# Reshaping a minibinder's interface with a Clostridium helicase

A tyrosine in a loop near the start of the target chain offers a binder a broad ring to pack against, close to helices that present both hydrophobic side chains and lysines. The target is a DEAD/DEAH box helicase from Clostridium, possibly a single domain of it, and the binder is a helical protein of 91 residues. Every structure and outcome here comes from computation, with nothing measured at the bench.

Target sequence: MNKYSSYSLKLINKISEAKEISYYELKKIFSKYEDEKDDKMNKKFDLDIELEKLEQKGLVAQEDGMIIFEGA

Starting binder: SNQEKMAEFISLAEQIFAQAEIAKKNPMEAEELENIADRGTTVLIELGFFSETAAGALSEEELAALKSYFISLKETAKFLDDLAEKAKANQ

Here is the predicted structure of the unmutated complex.
Amino acid sequence: MNKYSSYSLKLINKISEAKEISYYELKKIFSKYEDEKDDKMNKKFDLDIELEKLEQKGLVAQEDGMIIFEGA
Amino acid sequence: SNQEKMAEFISLAEQIFAQAEIAKKNPMEAEELENIADRGTTVLIELGFFSETAAGALSEEELAALKSYFISLKETAKFLDDLAEKAKANQ
């Protein structure tokens, strides 16, 4: 099971606030994090991977280019 | 049982809340704060998944309690992450 991080948290917060947000709008908001690295782990944020992890846990759904918050 | 799992998630959430209260009162290194925030995020995601998958077996009161813990965990993890970033800036 993949470990979750502060990037996962930031994504949950944005999607839950919007309830429904387009993938392209979300990509635009989070583009700044895709160029950053975690200095200690040299870890790169990847929006597609993070969204898949959240979808597997039922927190989001993807439909017709929209990301829908489905968390409690 | 679902009730045992719910109690376990509540216990884990309360541990995160207690660590956040300690962090408010005592300086912590950025790495320690990040570790706590990451654990809090894991509990948040798993509690949310449990709430969704067990919803048919839980009462309205139980579901409301889990929603309250989900919201509180999200806020607490954000607080810890923000505090970790401030600590990095000061190190």

On the binder's second helix, T41 meets target L9, T42 meets the tyrosine, Y4, and I45 lies among target Y4, I12, K57 and L59. Binder E46 and F49 engage target K57, while E52 touches target G58. On the third helix, F70 rests on target L59, F69 and A72, A77 meets target L9, and D81 and E85 form salt bridges with target K10.

Each mutant is built on and compared with the working design, meaning the best sequence so far.

## 1. I45V

With I45V in the second helix, the modelled interface deteriorates sharply. Isoleucine reaches target Y4, I12, K57 and L59, and valine is one carbon smaller. Looser packing may be more than this starting sequence can tolerate, but the mutant cannot be placed reliably on the target, so that remains an inference. I45 stays.

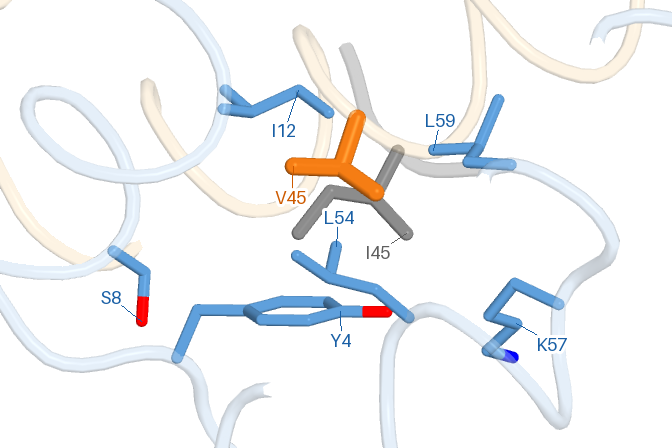
Binder swap I45V, with the old side chain in gray, the new one in orange, and target residues including Y4, I12, K57 and L59 in blue. The close-ups each come from a single predicted structure, whose polar contacts are dashed; the description keeps to bonds found in a majority of the models.

## 2. S51I

The calculation strongly favors S51I, farther along the second helix. Neither serine nor isoleucine holds a steady contact with the target, so direct contacts do not explain the result. Elsewhere, binder E46 gains a hydrogen bond to target Y4. Perhaps the larger, nonpolar side chain settles the binder's own helices. S51I enters the working design.

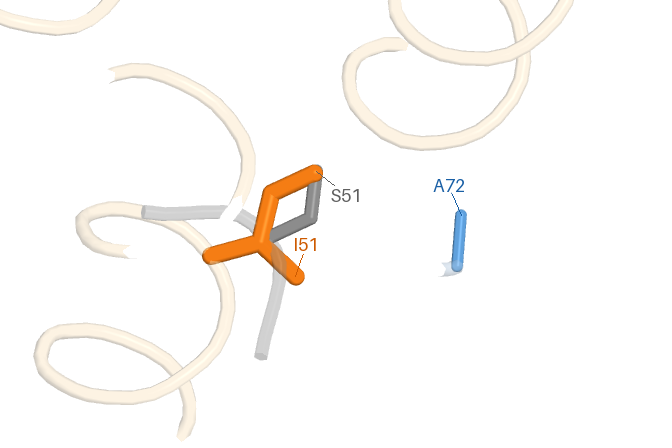
Binder swap S51I, shown with target A72.

## 3. F70Y

F70Y, in the third helix, brings a large predicted loss. Phenylalanine lies against target L59, F69, G71 and A72, whereas the tyrosine mutant has no dependable bound arrangement. Tyrosine adds only a hydroxyl, which may lack room or a hydrogen-bonding partner on this largely nonpolar patch. The working design keeps F70.

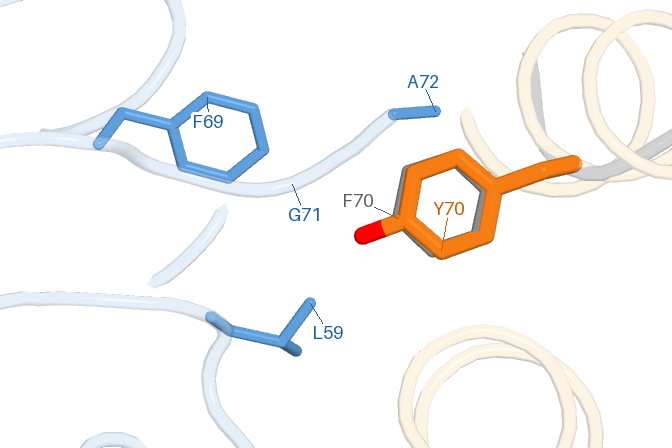
Binder swap F70Y laid onto the earlier design's pose, with target L59, F69, G71 and A72.

## 4. E52K

Reversing a charge on the second helix with E52K makes the design more likely to bind, by the model. Glutamate only grazes target G58 and E70. Lysine packs against E70 and donates a hydrogen bond to its backbone, and a positive charge plausibly suits this acidic neighbor better. The swap is carried forward with S51I.

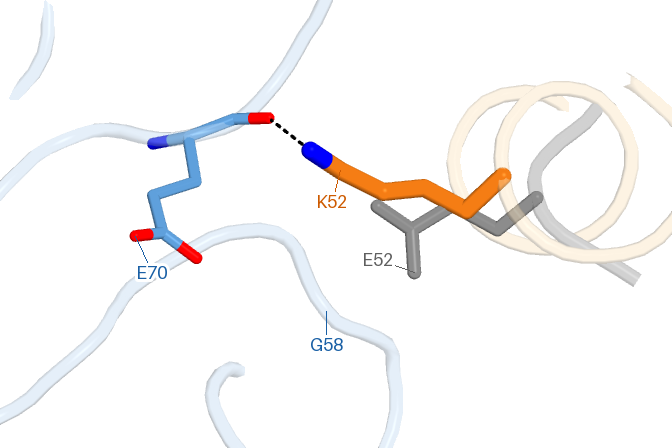
Binder swap E52K beside target G58 and E70.

## 5. F49M

F49M is strongly disfavored by the calculation. Both side chains reach from the second helix to target K57, but binder K74 loses its packing against target S16. A flexible methionine may support the lysine's hydrocarbon stem less well than a flat group does, though the local contacts hardly explain so large an effect. F49 remains.

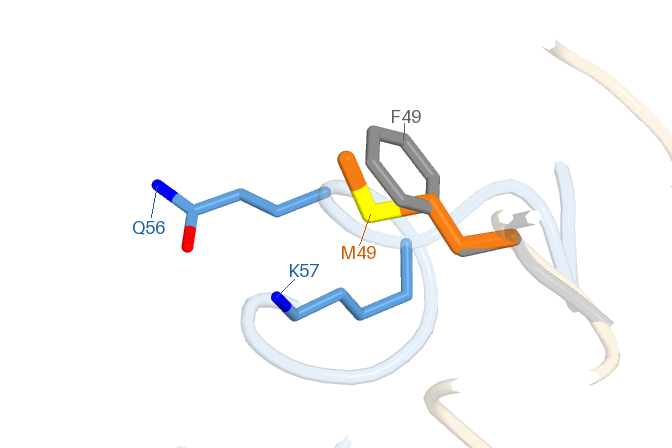
Binder swap F49M next to target Q56 and K57.

## 6. T41L

The modelled interface deteriorates with T41L. Leucine keeps threonine's contact with target L9, yet binder L44, a turn along the second helix, no longer rests on target I12. The added bulk may hold that neighbor off the surface, so a more hydrophobic residue need not improve a hydrophobic contact. Threonine is retained.

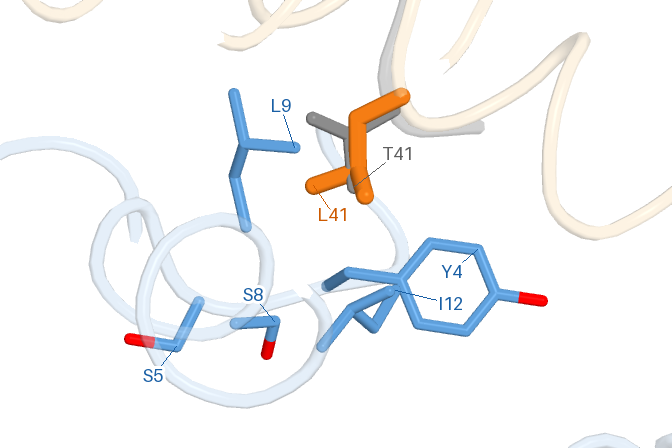
Binder swap T41L among target Y4, S5, S8, L9 and I12.

## 7. E46R/E85V

Together, E46R/E85V leave the design far less likely to bind, by the model. In the working design, E46 forms salt bridges with target K3 and K57, and E85 pairs with target K10. The mutant yields no trustworthy complex. Arginine would bring a positive charge toward lysines, and valine cannot form a salt bridge, but their separate costs are unknown. Both glutamates stay.

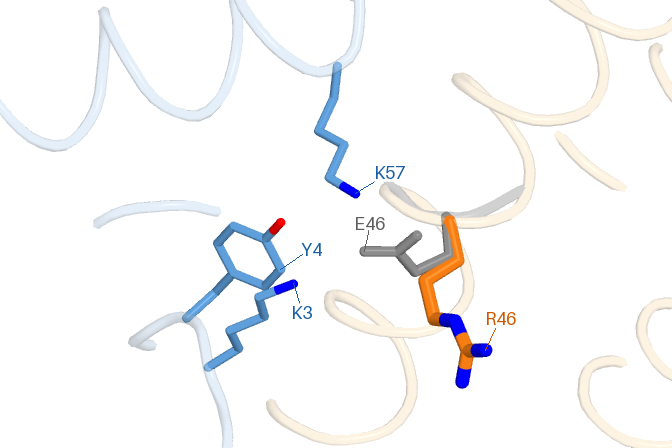
Binder swap E46R laid onto the earlier design's pose, with target K3, Y4 and K57.

## 8. K52A/F70Y

Pairing K52A with F70Y gives a large predicted loss. Alanine cannot reproduce the lysine's hydrogen bond to the backbone of target E70, and tyrosine alters the ring that lies on target F69, G71 and A72. The mutant's placement is uncertain. F70Y had a similar outcome alone, so this pair says little about K52A. Neither is kept.

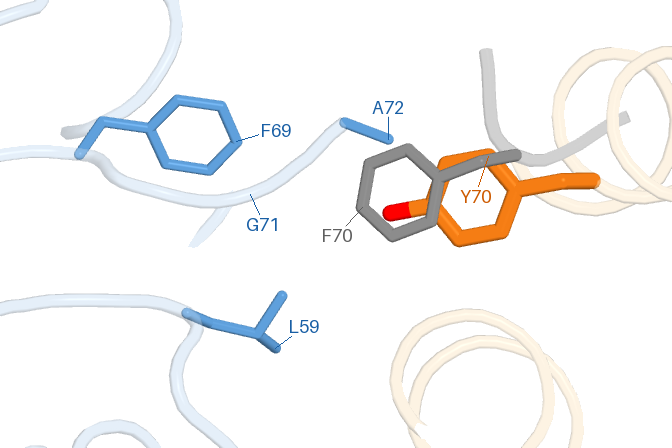
Binder swap F70Y with target L59, F69, G71 and A72.

## 9. D81L

The calculation disfavors D81L in the third helix. Aspartate touches target L9 and forms a salt bridge with K10. Leucine spreads over target S6, L9 and K10 but carries no charge, which suggests that the extra packing does not repay the lost ion pair. D81 stays in the working design.

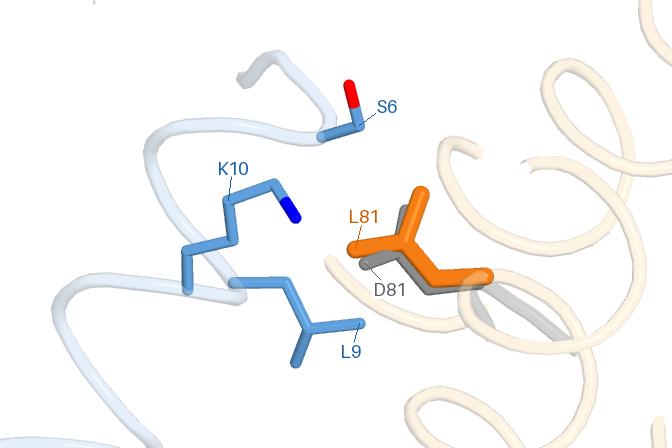
Binder swap D81L facing target S6, L9 and K10.

## 10. F49H

F49H leaves the modelled interface about level with the working design. Histidine preserves the packing against target K57 and adds a hydrogen bond to its backbone. Its flat ring seems an adequate substitute for phenylalanine, although the new bond brings no clear advantage. The swap is not carried forward.

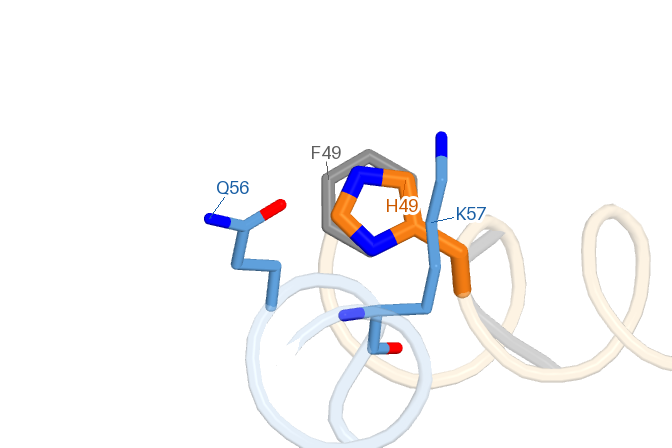
Binder swap F49H alongside target Q56 and K57.

## 11. A37V/I45V

With A37V/I45V, both in the second helix, the modelled interface improves. V37 reaches target S6, where alanine had no steady contact. V45 still meets target Y4, K57 and L59 but gives up I12 and L54. Binder D38 now touches target S5, binder T41 reaches target Y4, and binder D81 hydrogen-bonds to target S6, while binder E46 loses its bridge to target K3.

I45V alone was strongly disfavored, so it is tempting to credit A37V. However, the background has since gained S51I and E52K, and A37V has not been tested alone. The predicted gain belongs to the pair, and both swaps join the working design.

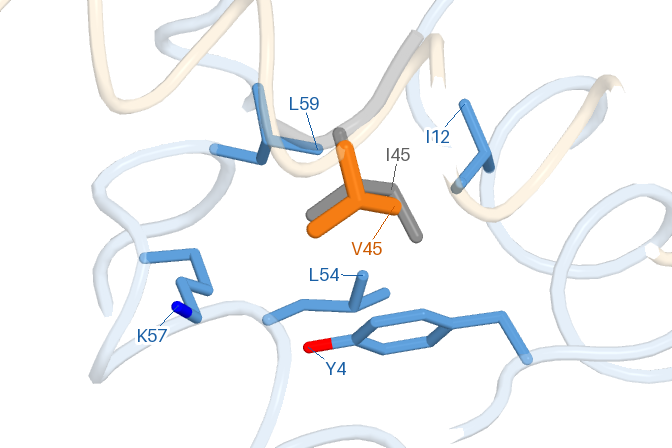
Binder swap I45V among target Y4, I12, L54, K57 and L59.

## 12. T41W

By the model, T41W makes binding far less likely. Threonine fits against target Y4 and L9, while the tryptophan mutant finds no convincing position on the target. Alongside the milder loss with leucine, this suggests limited room at binder position 41. The working design keeps threonine.

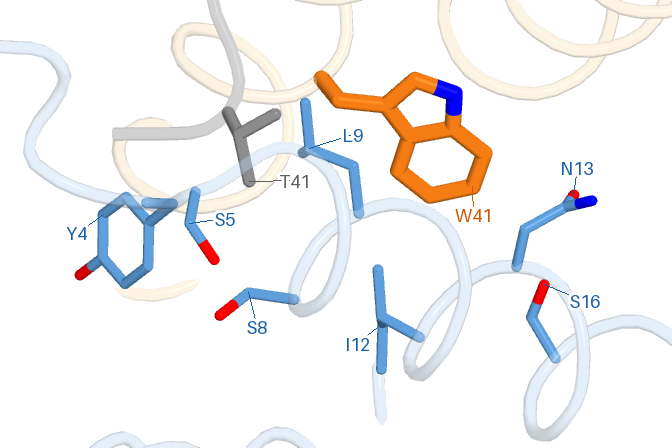
Binder swap T41W with target residues including Y4, S8, L9 and I12.

## 13. K78Q

K78Q, in the third helix, produces neither a clear predicted gain nor a loss. Lysine and glutamine both lie against target N13. That partner is uncharged, so the contact probably depends little on the binder's positive charge. K78 is left in place.

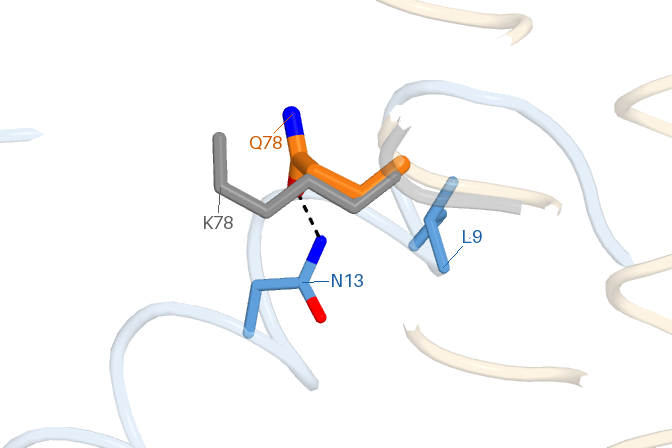
Binder swap K78Q near target L9 and N13.

## 14. E46L

The calculation is essentially indifferent to E46L. Glutamate's salt bridge with target K57 disappears, and leucine only brushes that lysine. The bridge therefore appears dispensable in this background, a reminder that a visible ion pair may contribute little overall. The working design retains E46.

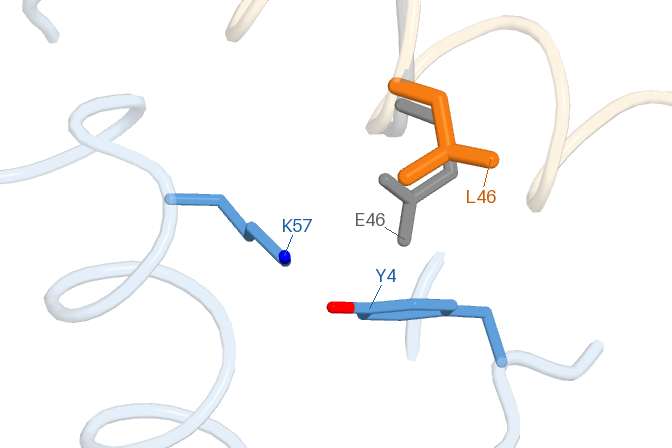
Binder swap E46L with target Y4 and K57.

## 15. F49R

The F49R mutant is about as likely to bind as the working design, by the model. Arginine packs against target K57 despite their like charges, and binder E85 loses its packing on target K10. Arginine shares a flat end group with phenylalanine and histidine, which may explain why it fares better than methionine did, though the backgrounds differ. F49 stays.

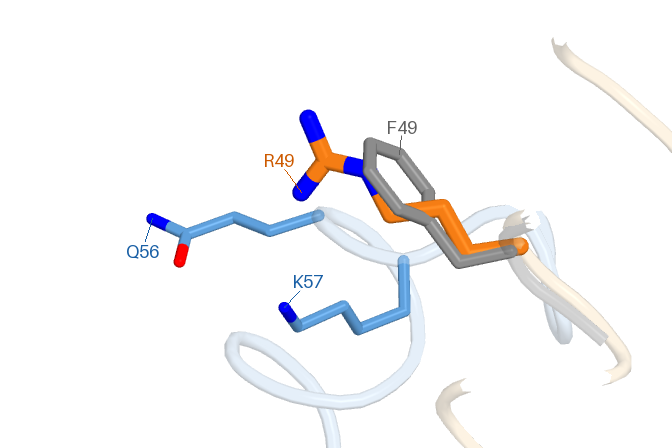
Binder swap F49R beside target Q56 and K57.

## 16. T42E

With T42E, the modelled interface holds roughly steady. Threonine and glutamate both lean on target Y4 from the second helix. Tolerance of a longer, charged side chain suggests more freedom here than at neighboring binder position 41. The swap is not adopted.

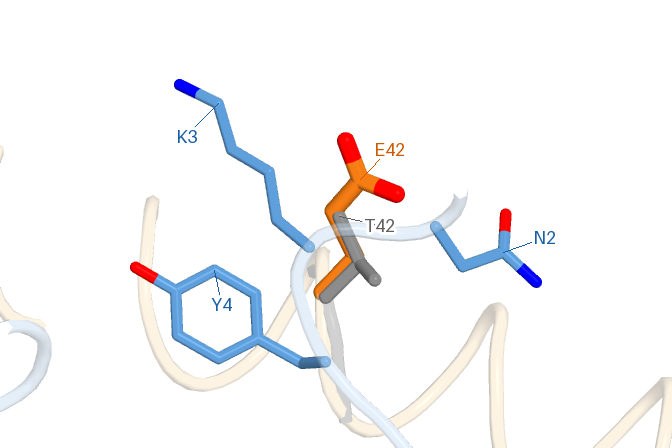
Binder swap T42E near target N2, K3 and Y4.

## 17. F70Y/D81L

Combining F70Y/D81L in the third helix causes a large predicted loss. Y70 keeps target A72 but loses L59, F69 and G71. L81 packs against target S6, L9 and K10 without aspartate's hydrogen bond or salt bridge. Binder L44, K52 and K67 also lose their packing on target I12, E70 and A72, respectively. Each swap was disfavored alone, so both may contribute, and neither is kept.

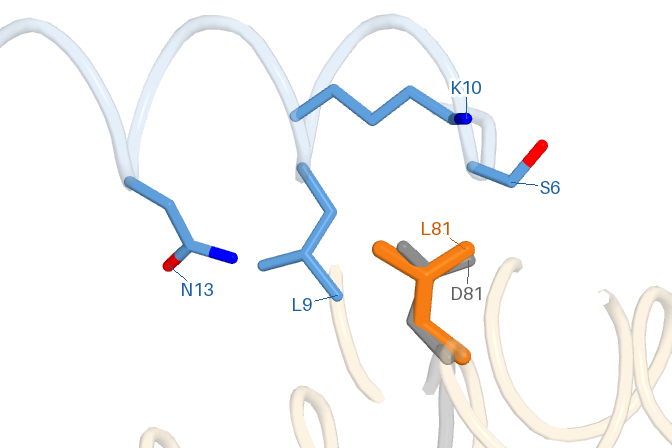
Binder swap D81L with target S6, L9, K10 and N13.

## The resulting design and what the target wants

The best design of the series is mutant 11, which carries A37V/I45V/S51I/E52K. The calculation strongly favors it over the start and predicts its interface with confidence.

Final binder: SNQEKMAEFISLAEQIFAQAEIAKKNPMEAEELENIVDRGTTVLVELGFFIKTAAGALSEEELAALKSYFISLKETAKFLDDLAEKAKANQ

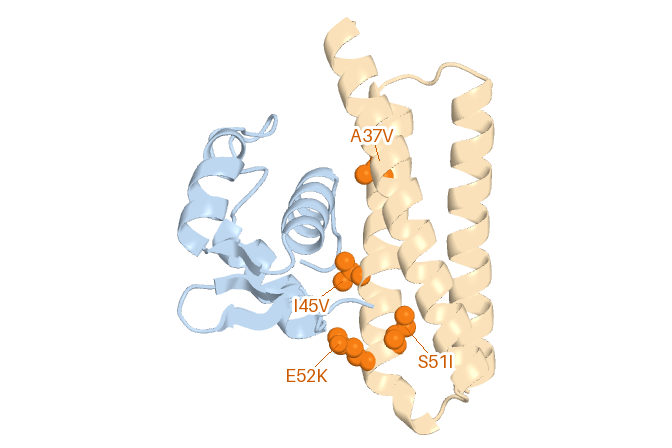
The whole final complex, with the target in pale blue, the binder in pale orange, and side chains that differ from the start as orange spheres.

The predictions favor compact side chains where the binder's second helix crosses target Y4, S6, L9 and L59. Threonine suits binder position 41, where leucine and tryptophan are disfavored. Valines at 37 and 45 are favored together, although shortening 45 alone costs the starting design heavily. Isoleucine at 51 gives a large predicted gain without steadily touching the target.

Toward the target's C-terminus, the model prefers phenylalanine at binder position 70, against target L59, F69, G71 and A72, and lysine at 52, beside target E70. At binder position 49, a flat group appears to suit target K57. Facing target K10, aspartate is preferred to leucine at binder position 81, and binder E85 supplies another salt bridge whose individual value is untested.

Binder positions 42, 46 and 78 show some latitude, accepting glutamate, leucine and glutamine, respectively. The predictions advise against bulk at 41, methionine at 49, a ring hydroxyl at 70, trading the charge at 81 for packing, and the combination E46R/E85V.